Reshaping a minibinder for a Streptomyces tetracycline repressor-like domain

The surface this binder covers is a helix, a neighbouring loop and the start of the following helix, where exposed hydrophobic side chains mix with polar and acidic ones. It belongs to a tetracycline repressor-like C-terminal domain-containing protein from Streptomyces, and the sequence used may be only one domain of that protein. Every structure and binding outcome here comes from prediction, not from experiment.

The target sequence: MTGAVGFWFSAERAYPLAHAGPDPRFSEALINSVAAVLVGYGYPPFESLEDWEGLESALAGYLCQRKETT

The starting binder, 91 residues long: SYLAELLASRLKERASRLGFVESVEVLPSKDGLKYLVQIVLKTGAVVNVLIDVRTQEAKILANGEAITMRYGSEERVERVVEEAVRVLRQQ

Structure prediction before any mutation:
């Protein structure tokens, strides 16, 4: 450890993204691709559309932290 | 929702006959306005077909891509099924 003075606490982060406008990269194709990765690692496929919606919400939360809407 | 149910049924029938397909499930939304046809391959790949009842659009989702087609007639339902099978064979 080469001196734990303040600098470590100010490290830059890529996520969440600062903007909340429409994002064409955040698509059904993206959600499907993440789901396929999970299945490839042995997680169960979706059992309902609630599973799809849950994944969508989790991804949105990680990528674009929702600003307070009021 | 006749055409959406026909499409989902035809997709399940056709995809289930492919030897490389592990499972096919039809997952309707609670309000009946969407269907997800989830096709899991024995390789672990996943192809989803998202069916919208109101717009009569189907989205074939694979490899980070989406193919959007309308299924507003029985003839067009068959075109969507054929495209989905084509996509499945390319996985």
């Amino acid at each position: 450890m080469t001196g734990a003075v303040g600098f470590w606490f100010s490290a830059e982060r890529a996520y969440p993204l600062a903007h909340a406008g429409p994002d064409p990269r955040f698509s059904e194709a993206l959600i499907n691709s993440v789901a396929a990765v999970l299945v490839g690692y042995g997680y169960p496929p979706f059992e309902s559309l609630e599973d799809w919606e849950g994944l969508e919400s989790a991804l949105a939360g990680y990528l674009c932290q929702r600003k307070e809407t009021t | 929702s006749y055409l959406a149910e026909l499409l989902a049924s035809r997709l399940k029938e056709r995809a289930s006959r492919l030897g490389f397909v592990e499972s096919v499930e039809v997952l309707p939304s609670k309000d009946g306005l969407k269907y997800l046809v989830q096709i899991v391959l024995k390789t672990g790949a996943v192809v989803n077909v998202l069916i919208d009842v109101r717009t009569q659009e189907a989205k074939i989702l694979a490899n980070g891509e989406a193919i959007t087609m309308r299924y507003g007639s029985e003839e067009r339902v068959e075109r969507v099924v054929e495209e989905a099978v084509r996509v499945l064979r390319q996985q």

The binder meets the target mainly through its beta strands. Binder L27, Q38 and V40 lie against the target loop from P45 to S48, and binder L36 rests on target L49 and W52. Along the target helix from E28 to G40, binder V46, N48 and L61 hydrogen-bond to N32, while binder K59 forms a salt bridge with E28.

Each round makes its swaps in the working design, the best sequence so far, and is compared with it. Swaps always refer to binder residues.

Round 1. Q38R/V40A is predicted to diminish binding sharply. In the working design, both of these second-strand residues touch target P45, and Q38 also lies against F46 and hydrogen-bonds to its backbone. The variant has no reliable placement on the target. Arginine may be too long to reproduce that bond and alanine too short to reach the proline, but their effects cannot be separated. The starting sequence remains the working design.

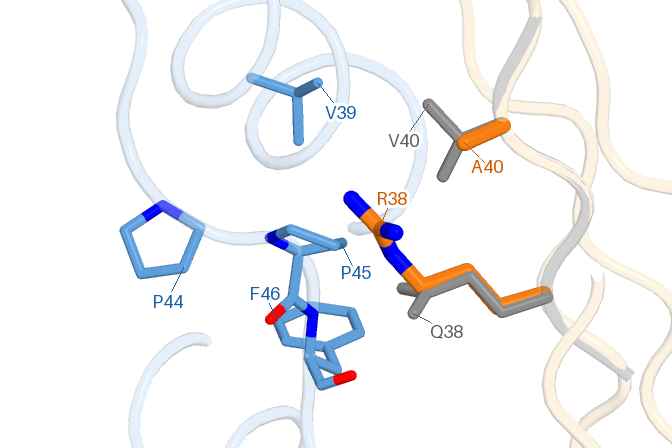
Q38R/V40A laid onto the earlier design's pose near target V39, P44, P45 and F46, with old side chains in gray, new ones in orange and target residues in blue. Here and below, any dashes link polar atoms that lie close in one sampled model; the text goes by what most predictions agree on, which may be fewer bonds.

Round 2. With L27P/E65Q, computed binding goes down steeply. Binder L27 sits in the first strand against target F46, E47 and S48, whereas E65 only grazes target A29. The prediction no longer settles on a bound arrangement. Proline is the likelier culprit, since it shortens the side chain and removes a backbone hydrogen-bond donor from a strand. Both swaps are dropped.

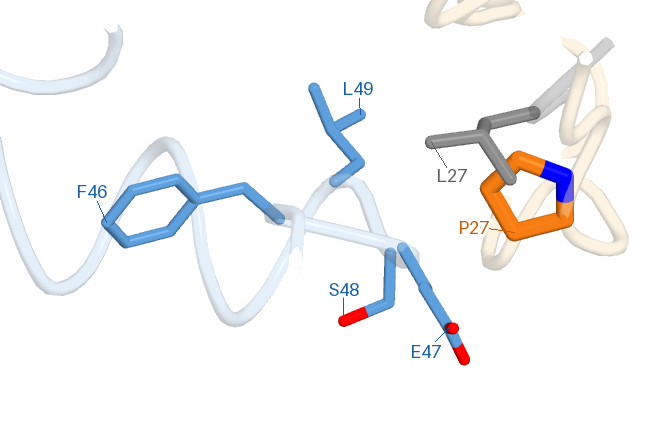
L27P beside target F46, E47, S48 and L49.

Round 3. N48M/E65Y makes the modelled interaction weaker. Binder N48, in the third strand, hydrogen-bonds to target N32. Methionine gives up that bond and instead nestles against target N32, F46 and W52, while Y65 touches target A29 as faintly as the glutamate did. The added hydrophobic contact may not repay the lost polar one, though the tyrosine could share the blame. The working design stays as it is.

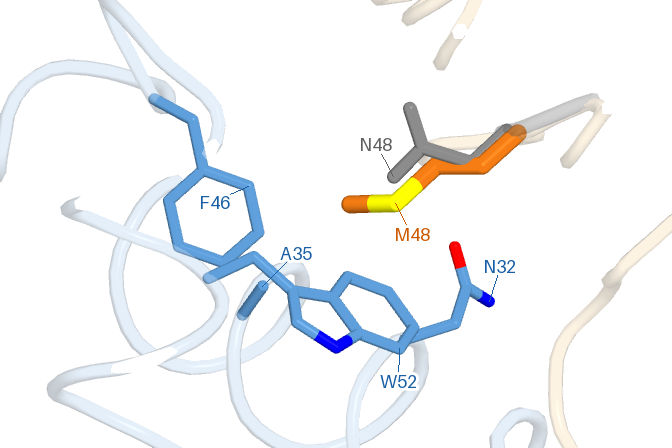
N48M among target N32, A35, F46 and W52.

Round 4. For L50R/A66F, the predicted effect is strongly negative. Binder L50 and A66 have only glancing contacts, with target E28 and A29 respectively, yet the variant cannot be placed with any certainty. Those light contacts do not explain so large a loss; the bulkier side chains might crowd the interface or disturb the binder's own sheet. Neither is kept.

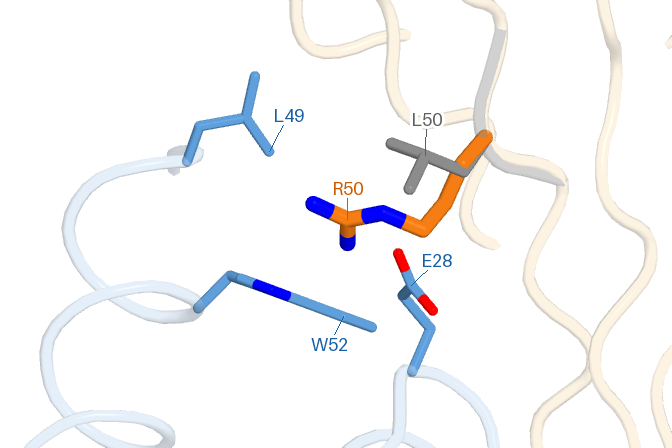
L50R laid onto the earlier design's pose near target E28, L49 and W52.

Round 5. Q38L/N48R sends computed binding far down. These swaps remove the amides that hydrogen-bond to the target's F46 backbone and to its N32, and no dependable complex emerges. Leucine's side chain cannot form hydrogen bonds, and arginine brings length and charge close to a hydrophobic patch. The result fits a need for these amides without showing which matters more, and the pair is discarded.

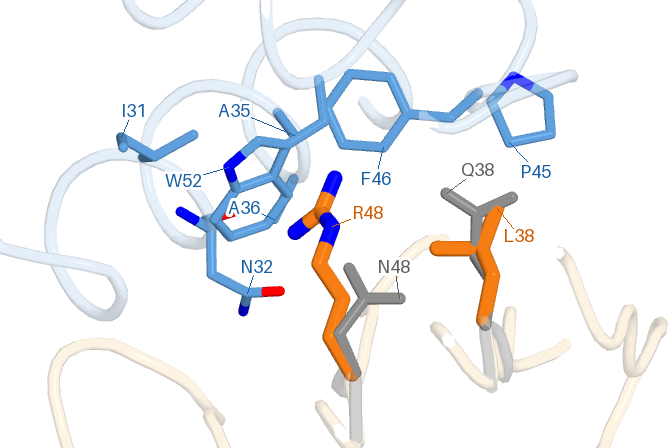
Q38L/N48R laid onto the earlier design's pose near target N32, P45, F46 and W52.

Round 6. L27F/L36F is predicted to diminish binding greatly. Binder L27 covers the target loop, and L36, on the adjacent strand, meets target L49 and W52. With phenylalanine at both, the binder's position becomes uncertain. The swaps preserve hydrophobic character, so shape is the more plausible problem: rigid rings may not fit where branched side chains do. Both leucines stay.

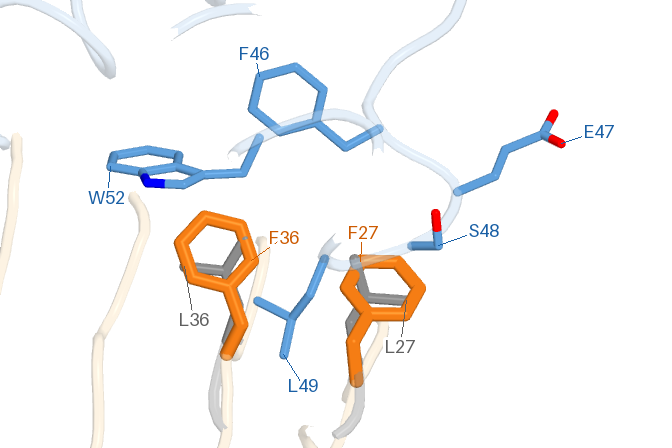
L27F/L36F beside target F46, E47, S48, L49 and W52.

Round 7. The modelled interaction of Q38M/V47I is much weaker. Binder V47 only brushes target N32, while Q38 holds the target loop at P45 and F46. No convincing bound structure remains. Methionine resembles glutamine in length but cannot donate its hydrogen bond to the F46 backbone. Every replacement of Q38 so far has accompanied a large loss, which implicates the amide, although each came with another swap. The working design is unchanged.

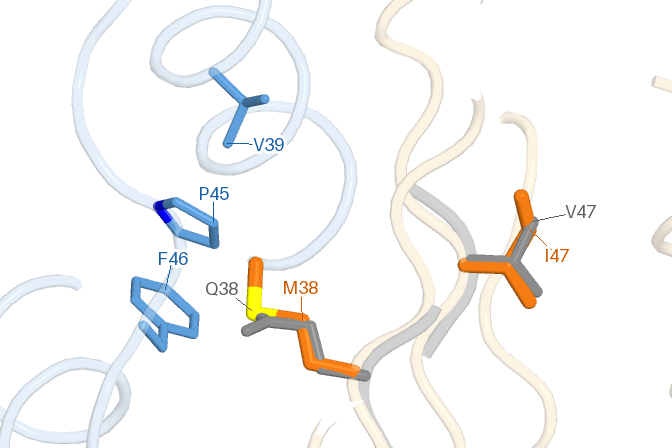
Q38M/V47I near target V39, P45 and F46.

Round 8. T43S/G44K is predicted to boost binding. Binder position 43, in a loop, has no lasting target contact as threonine or serine. G44, at the start of the third strand, only skims target A36, V39 and G40, whereas lysine lies against V39, presumably using the hydrocarbon part of its side chain. Farther away, binder L50 now rests against target E28. Either contact could contribute, and neither swap can be credited alone. Both enter the working design.

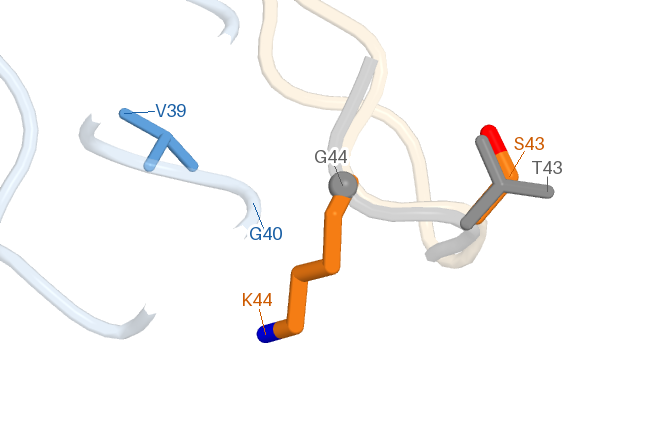
T43S/G44K near target V39 and G40.

Round 9. With V46A/K59E, the predicted effect is heavily negative. Binder V46 covers target A36 and V39 and bonds through its backbone to N32, while K59, in the fourth strand, pairs with target E28. The variant finds no well-defined position. Alanine offers the helix less hydrophobic surface, and glutamate puts a negative charge opposite another, so either swap could account for the loss. Neither is adopted.

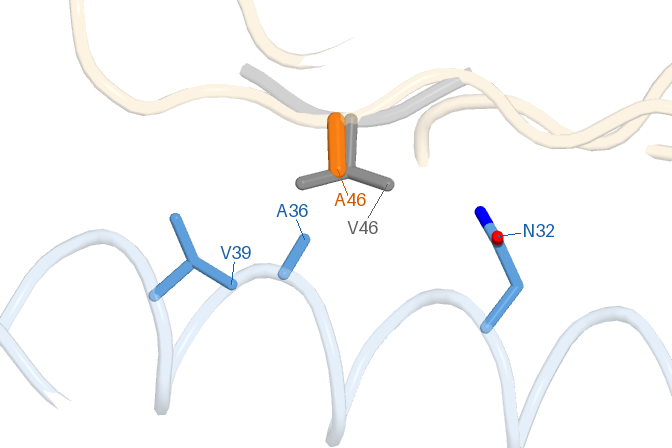
V46A beside target N32, A36 and V39.

Round 10. Computed binding goes up with L36I/V46L. Binder I36 keeps the leucine's contacts with target L49 and W52. Binder L46 retains the backbone hydrogen bond to target N32, but its side chain now covers A35 and A36 instead of A36 and V39. Binder L50 also gains contact with target W52. Leucine's longer reach may suit the flat patch formed by the alanines, and isoleucine generally favors strands, though the gain belongs to the pair. Both are carried forward.

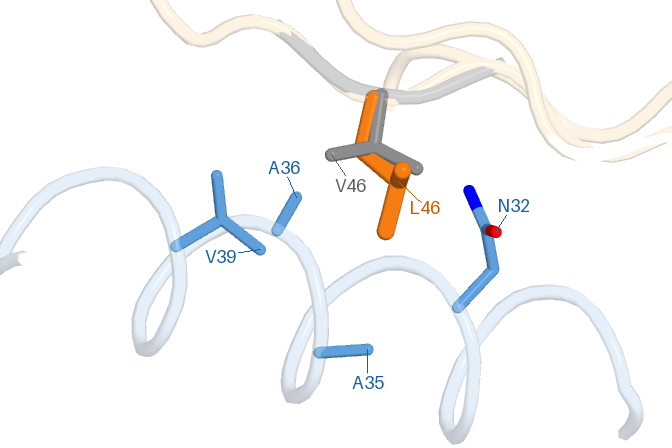
V46L beside target N32, A35, A36 and V39.

Round 11. K30S/L50R is predicted to diminish binding. Serine loses the salt bridge that binder K30 makes from its loop to target E50. Binder R50 keeps the leucine's contacts with target E28 and W52 and adds a salt bridge to E28. The new charge pair may not compensate for the lost one, or arginine may be a poorer neighbour for the tryptophan. The complex holds together here, unlike in round 4, but both the partner swap and the working design differ. K30 and L50 are retained.

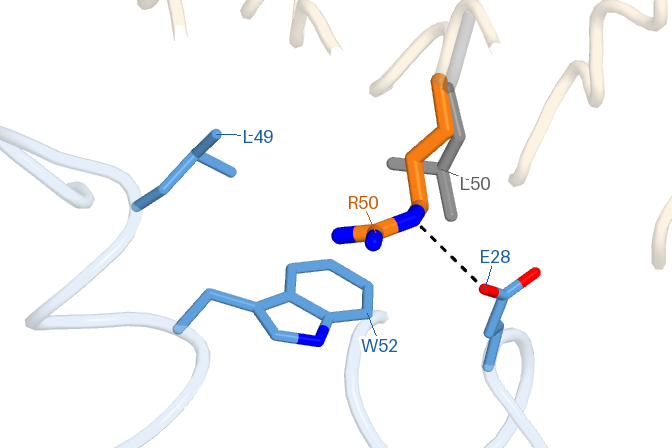
L50R beside target E28, L49 and W52.

Round 12. P28E/Y71T makes the modelled interaction stronger. Binder position 28 only grazes target L49, before and after, and position 71 makes no persistent contact with the target. The contacts therefore do not explain the gain. One possibility is that removing proline steadies the first strand, right beside binder L27. Both swaps join the working design.

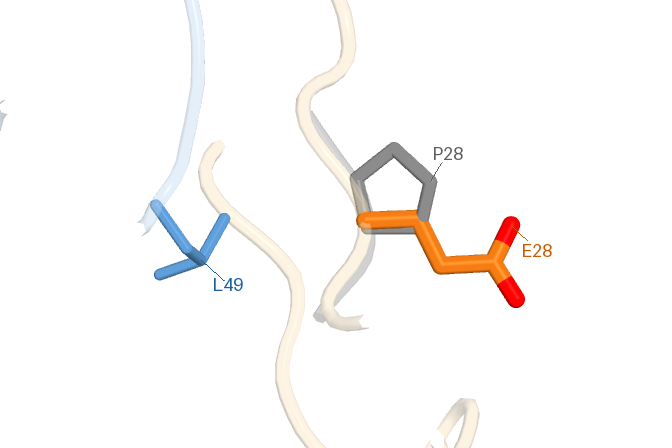
P28E near target L49.

Round 13. R17A/A66R leaves computed binding about the same. Binder position 17, in the first helix, has no regular target contact in either form. In the fifth strand, A66 just brushes target A29, while arginine reaches target E28 and forms a salt bridge. That glutamate already pairs with binder K59, so another positive partner may add little. The swaps are not taken up.

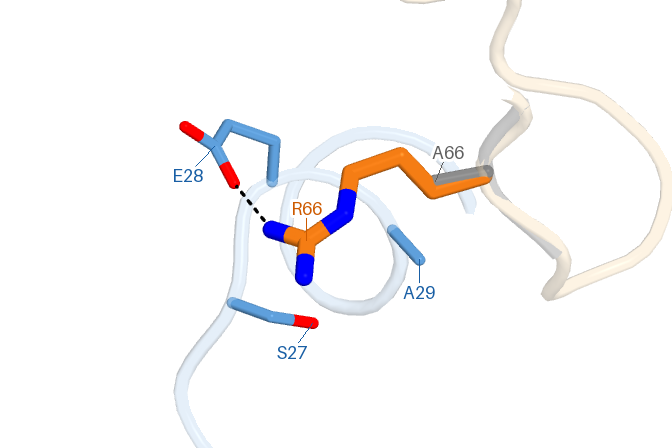
A66R near target S27, E28 and A29.

Round 14. For A66R/R76Q, the predicted effect is roughly neutral. Binder R66 again pairs with target E28, and position 76, in the second helix, has no sustained contact as arginine or glutamine. A similar result with a different partner swap suggests that the bridge itself is worth little, perhaps because water competes well for charges at the edge of an interface. The working design stands.

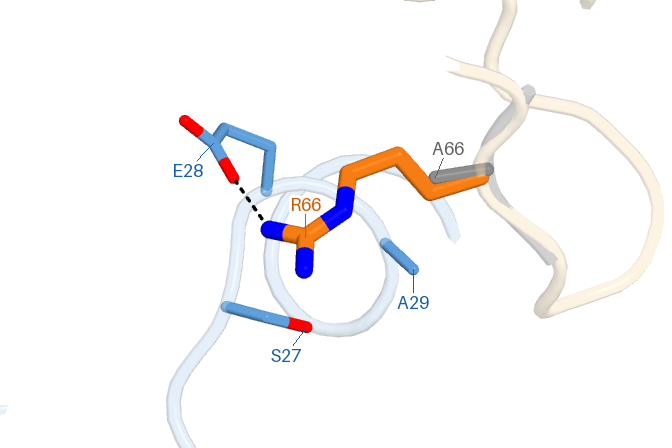
A66R, from the A66R/R76Q variant, with target S27, E28 and A29.

Round 15. L46Q/E65Q makes the modelled interaction far weaker. Binder L46 lies on target A35 and A36, while E65 has only a marginal contact with target A29. The variant has no trustworthy bound arrangement. Glutamine at 46 could in principle keep the backbone bond to target N32, but it would set a polar amide on a nonpolar patch. That is a plausible cause, although E65Q also appears in the large loss of round 2 and cannot be cleared. Both are set aside.

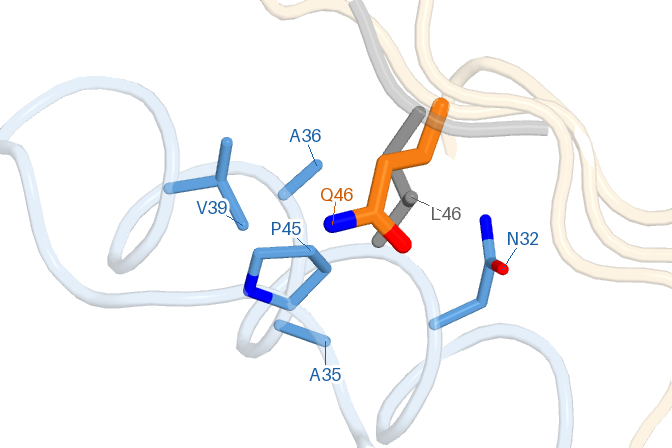
L46Q beside target N32, A35, A36, V39 and P45.

Round 16. With A66R/R70P, the modelled interaction is essentially unchanged. Binder R66 once more bridges to target E28, and binder K59 now also lies against that glutamate. Position 70, in the fifth strand, has no stable target contact before or after, which may be why proline is tolerated there. The extra contacts again bring no predicted advantage, and the swaps are left out.

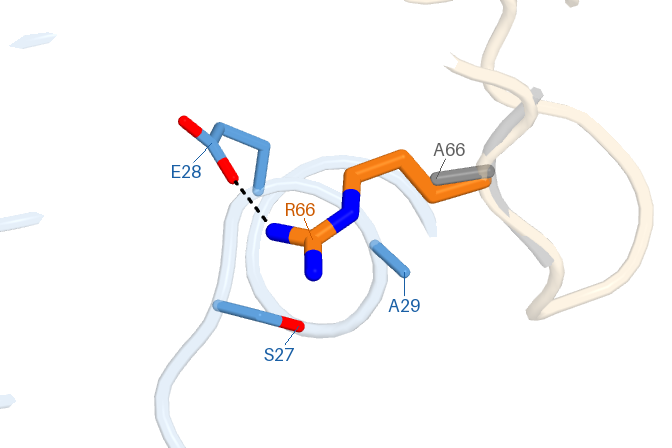
A66R, from the A66R/R70P variant, with target S27, E28 and A29.

Round 17. Computed binding goes down with E28P/L46V, which restores the starting residues at both binder positions. P28 grazes target L49 just as the glutamate does. V46 keeps the backbone bond to target N32 but trades A35 for V39, and binder K44 regains contact with V39. Since I36 and T71 remain in place, the loss suggests that binder E28, L46 or both contribute to the earlier gains. The working design keeps both.

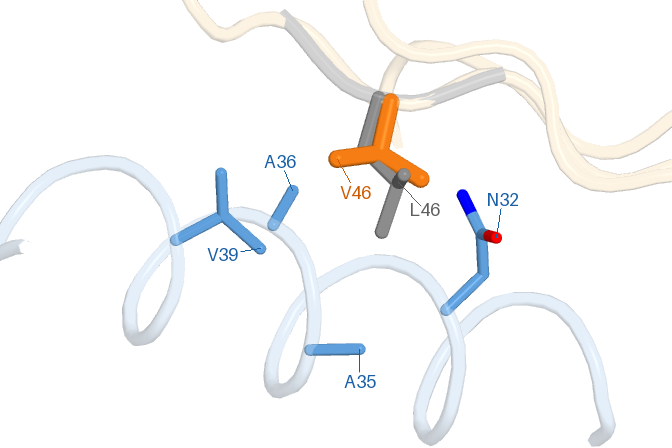
L46V beside target N32, A35, A36 and V39.

Round 18. The predicted effect of L27D/L46R is severely negative. Binder L27 loses its hydrophobic side chain against target F46, E47 and S48, and L46 does likewise against target A35 and A36. The prediction cannot settle where the variant sits. Aspartate would face an acidic neighbour in target E47, and arginine would bring a charge onto the nonpolar face of the helix, so either could be responsible. Neither is carried forward.

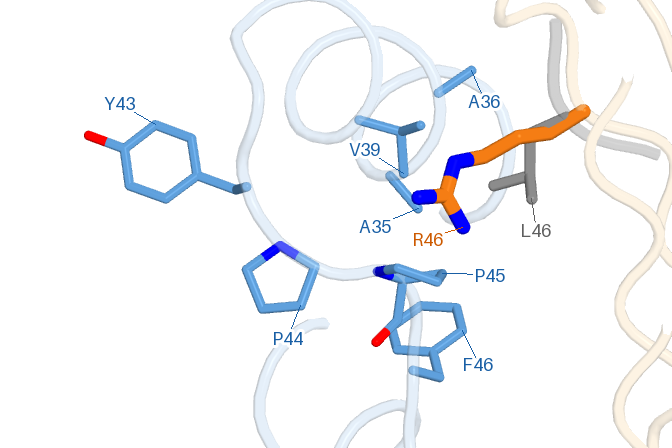
L46R laid onto the earlier design's pose near target A35, A36, V39, Y43, P45 and F46.

The best design overall is the one made in round 12. It carries P28E/L36I/T43S/G44K/V46L/Y71T, has a well-defined modelled interface, and is predicted to bind far more strongly than the starting design.

The final sequence: SYLAELLASRLKERASRLGFVESVEVLESKDGLKYIVQIVLKSKALVNVLIDVRTQEAKILANGEAITMRTGSEERVERVVEEAVRVLRQQ

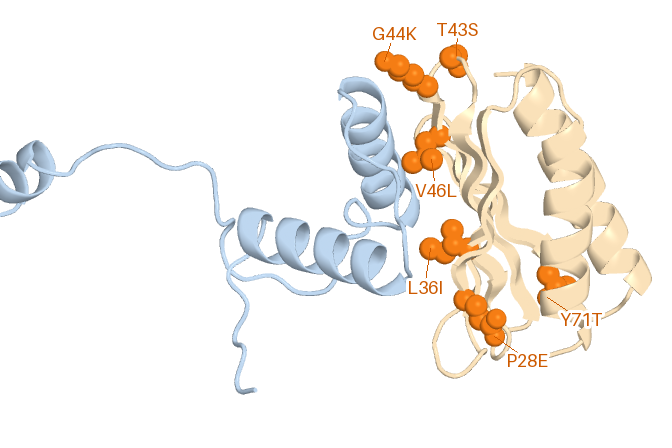
The whole final complex, with the target in pale blue, the binder in pale orange and side chains that differ from the start as orange spheres.

For this target, the predictions favor a sheet that presents medium-sized aliphatic side chains around well-placed amides. Binder L27 and V40 cover the target loop, I36 meets target L49 and W52, L46 covers target A35 and A36, and L50 and L61 lie against target E28 and W52. Among the polar groups, the predictions favor keeping binder Q38 for the target's F46 backbone, N48 for target N32, and K59 opposite target E28. The backbone of binder positions 46 and 61 also bonds to target N32, making that asparagine a hub of the interface.

The predictions disfavor variants that put proline or aspartate at binder position 27, phenylalanine at both 27 and 36, or a very small, polar or charged side chain at 46. They also disfavor those that replace the amides at 38 and 48, put arginine at 50 or reverse the charge at 59, and an extra salt bridge from position 66 brings no computed gain. Because every swap comes in a pair, these preferences are inferences, firmest where several rounds agree, as at binder positions 27, 38, 46 and 66.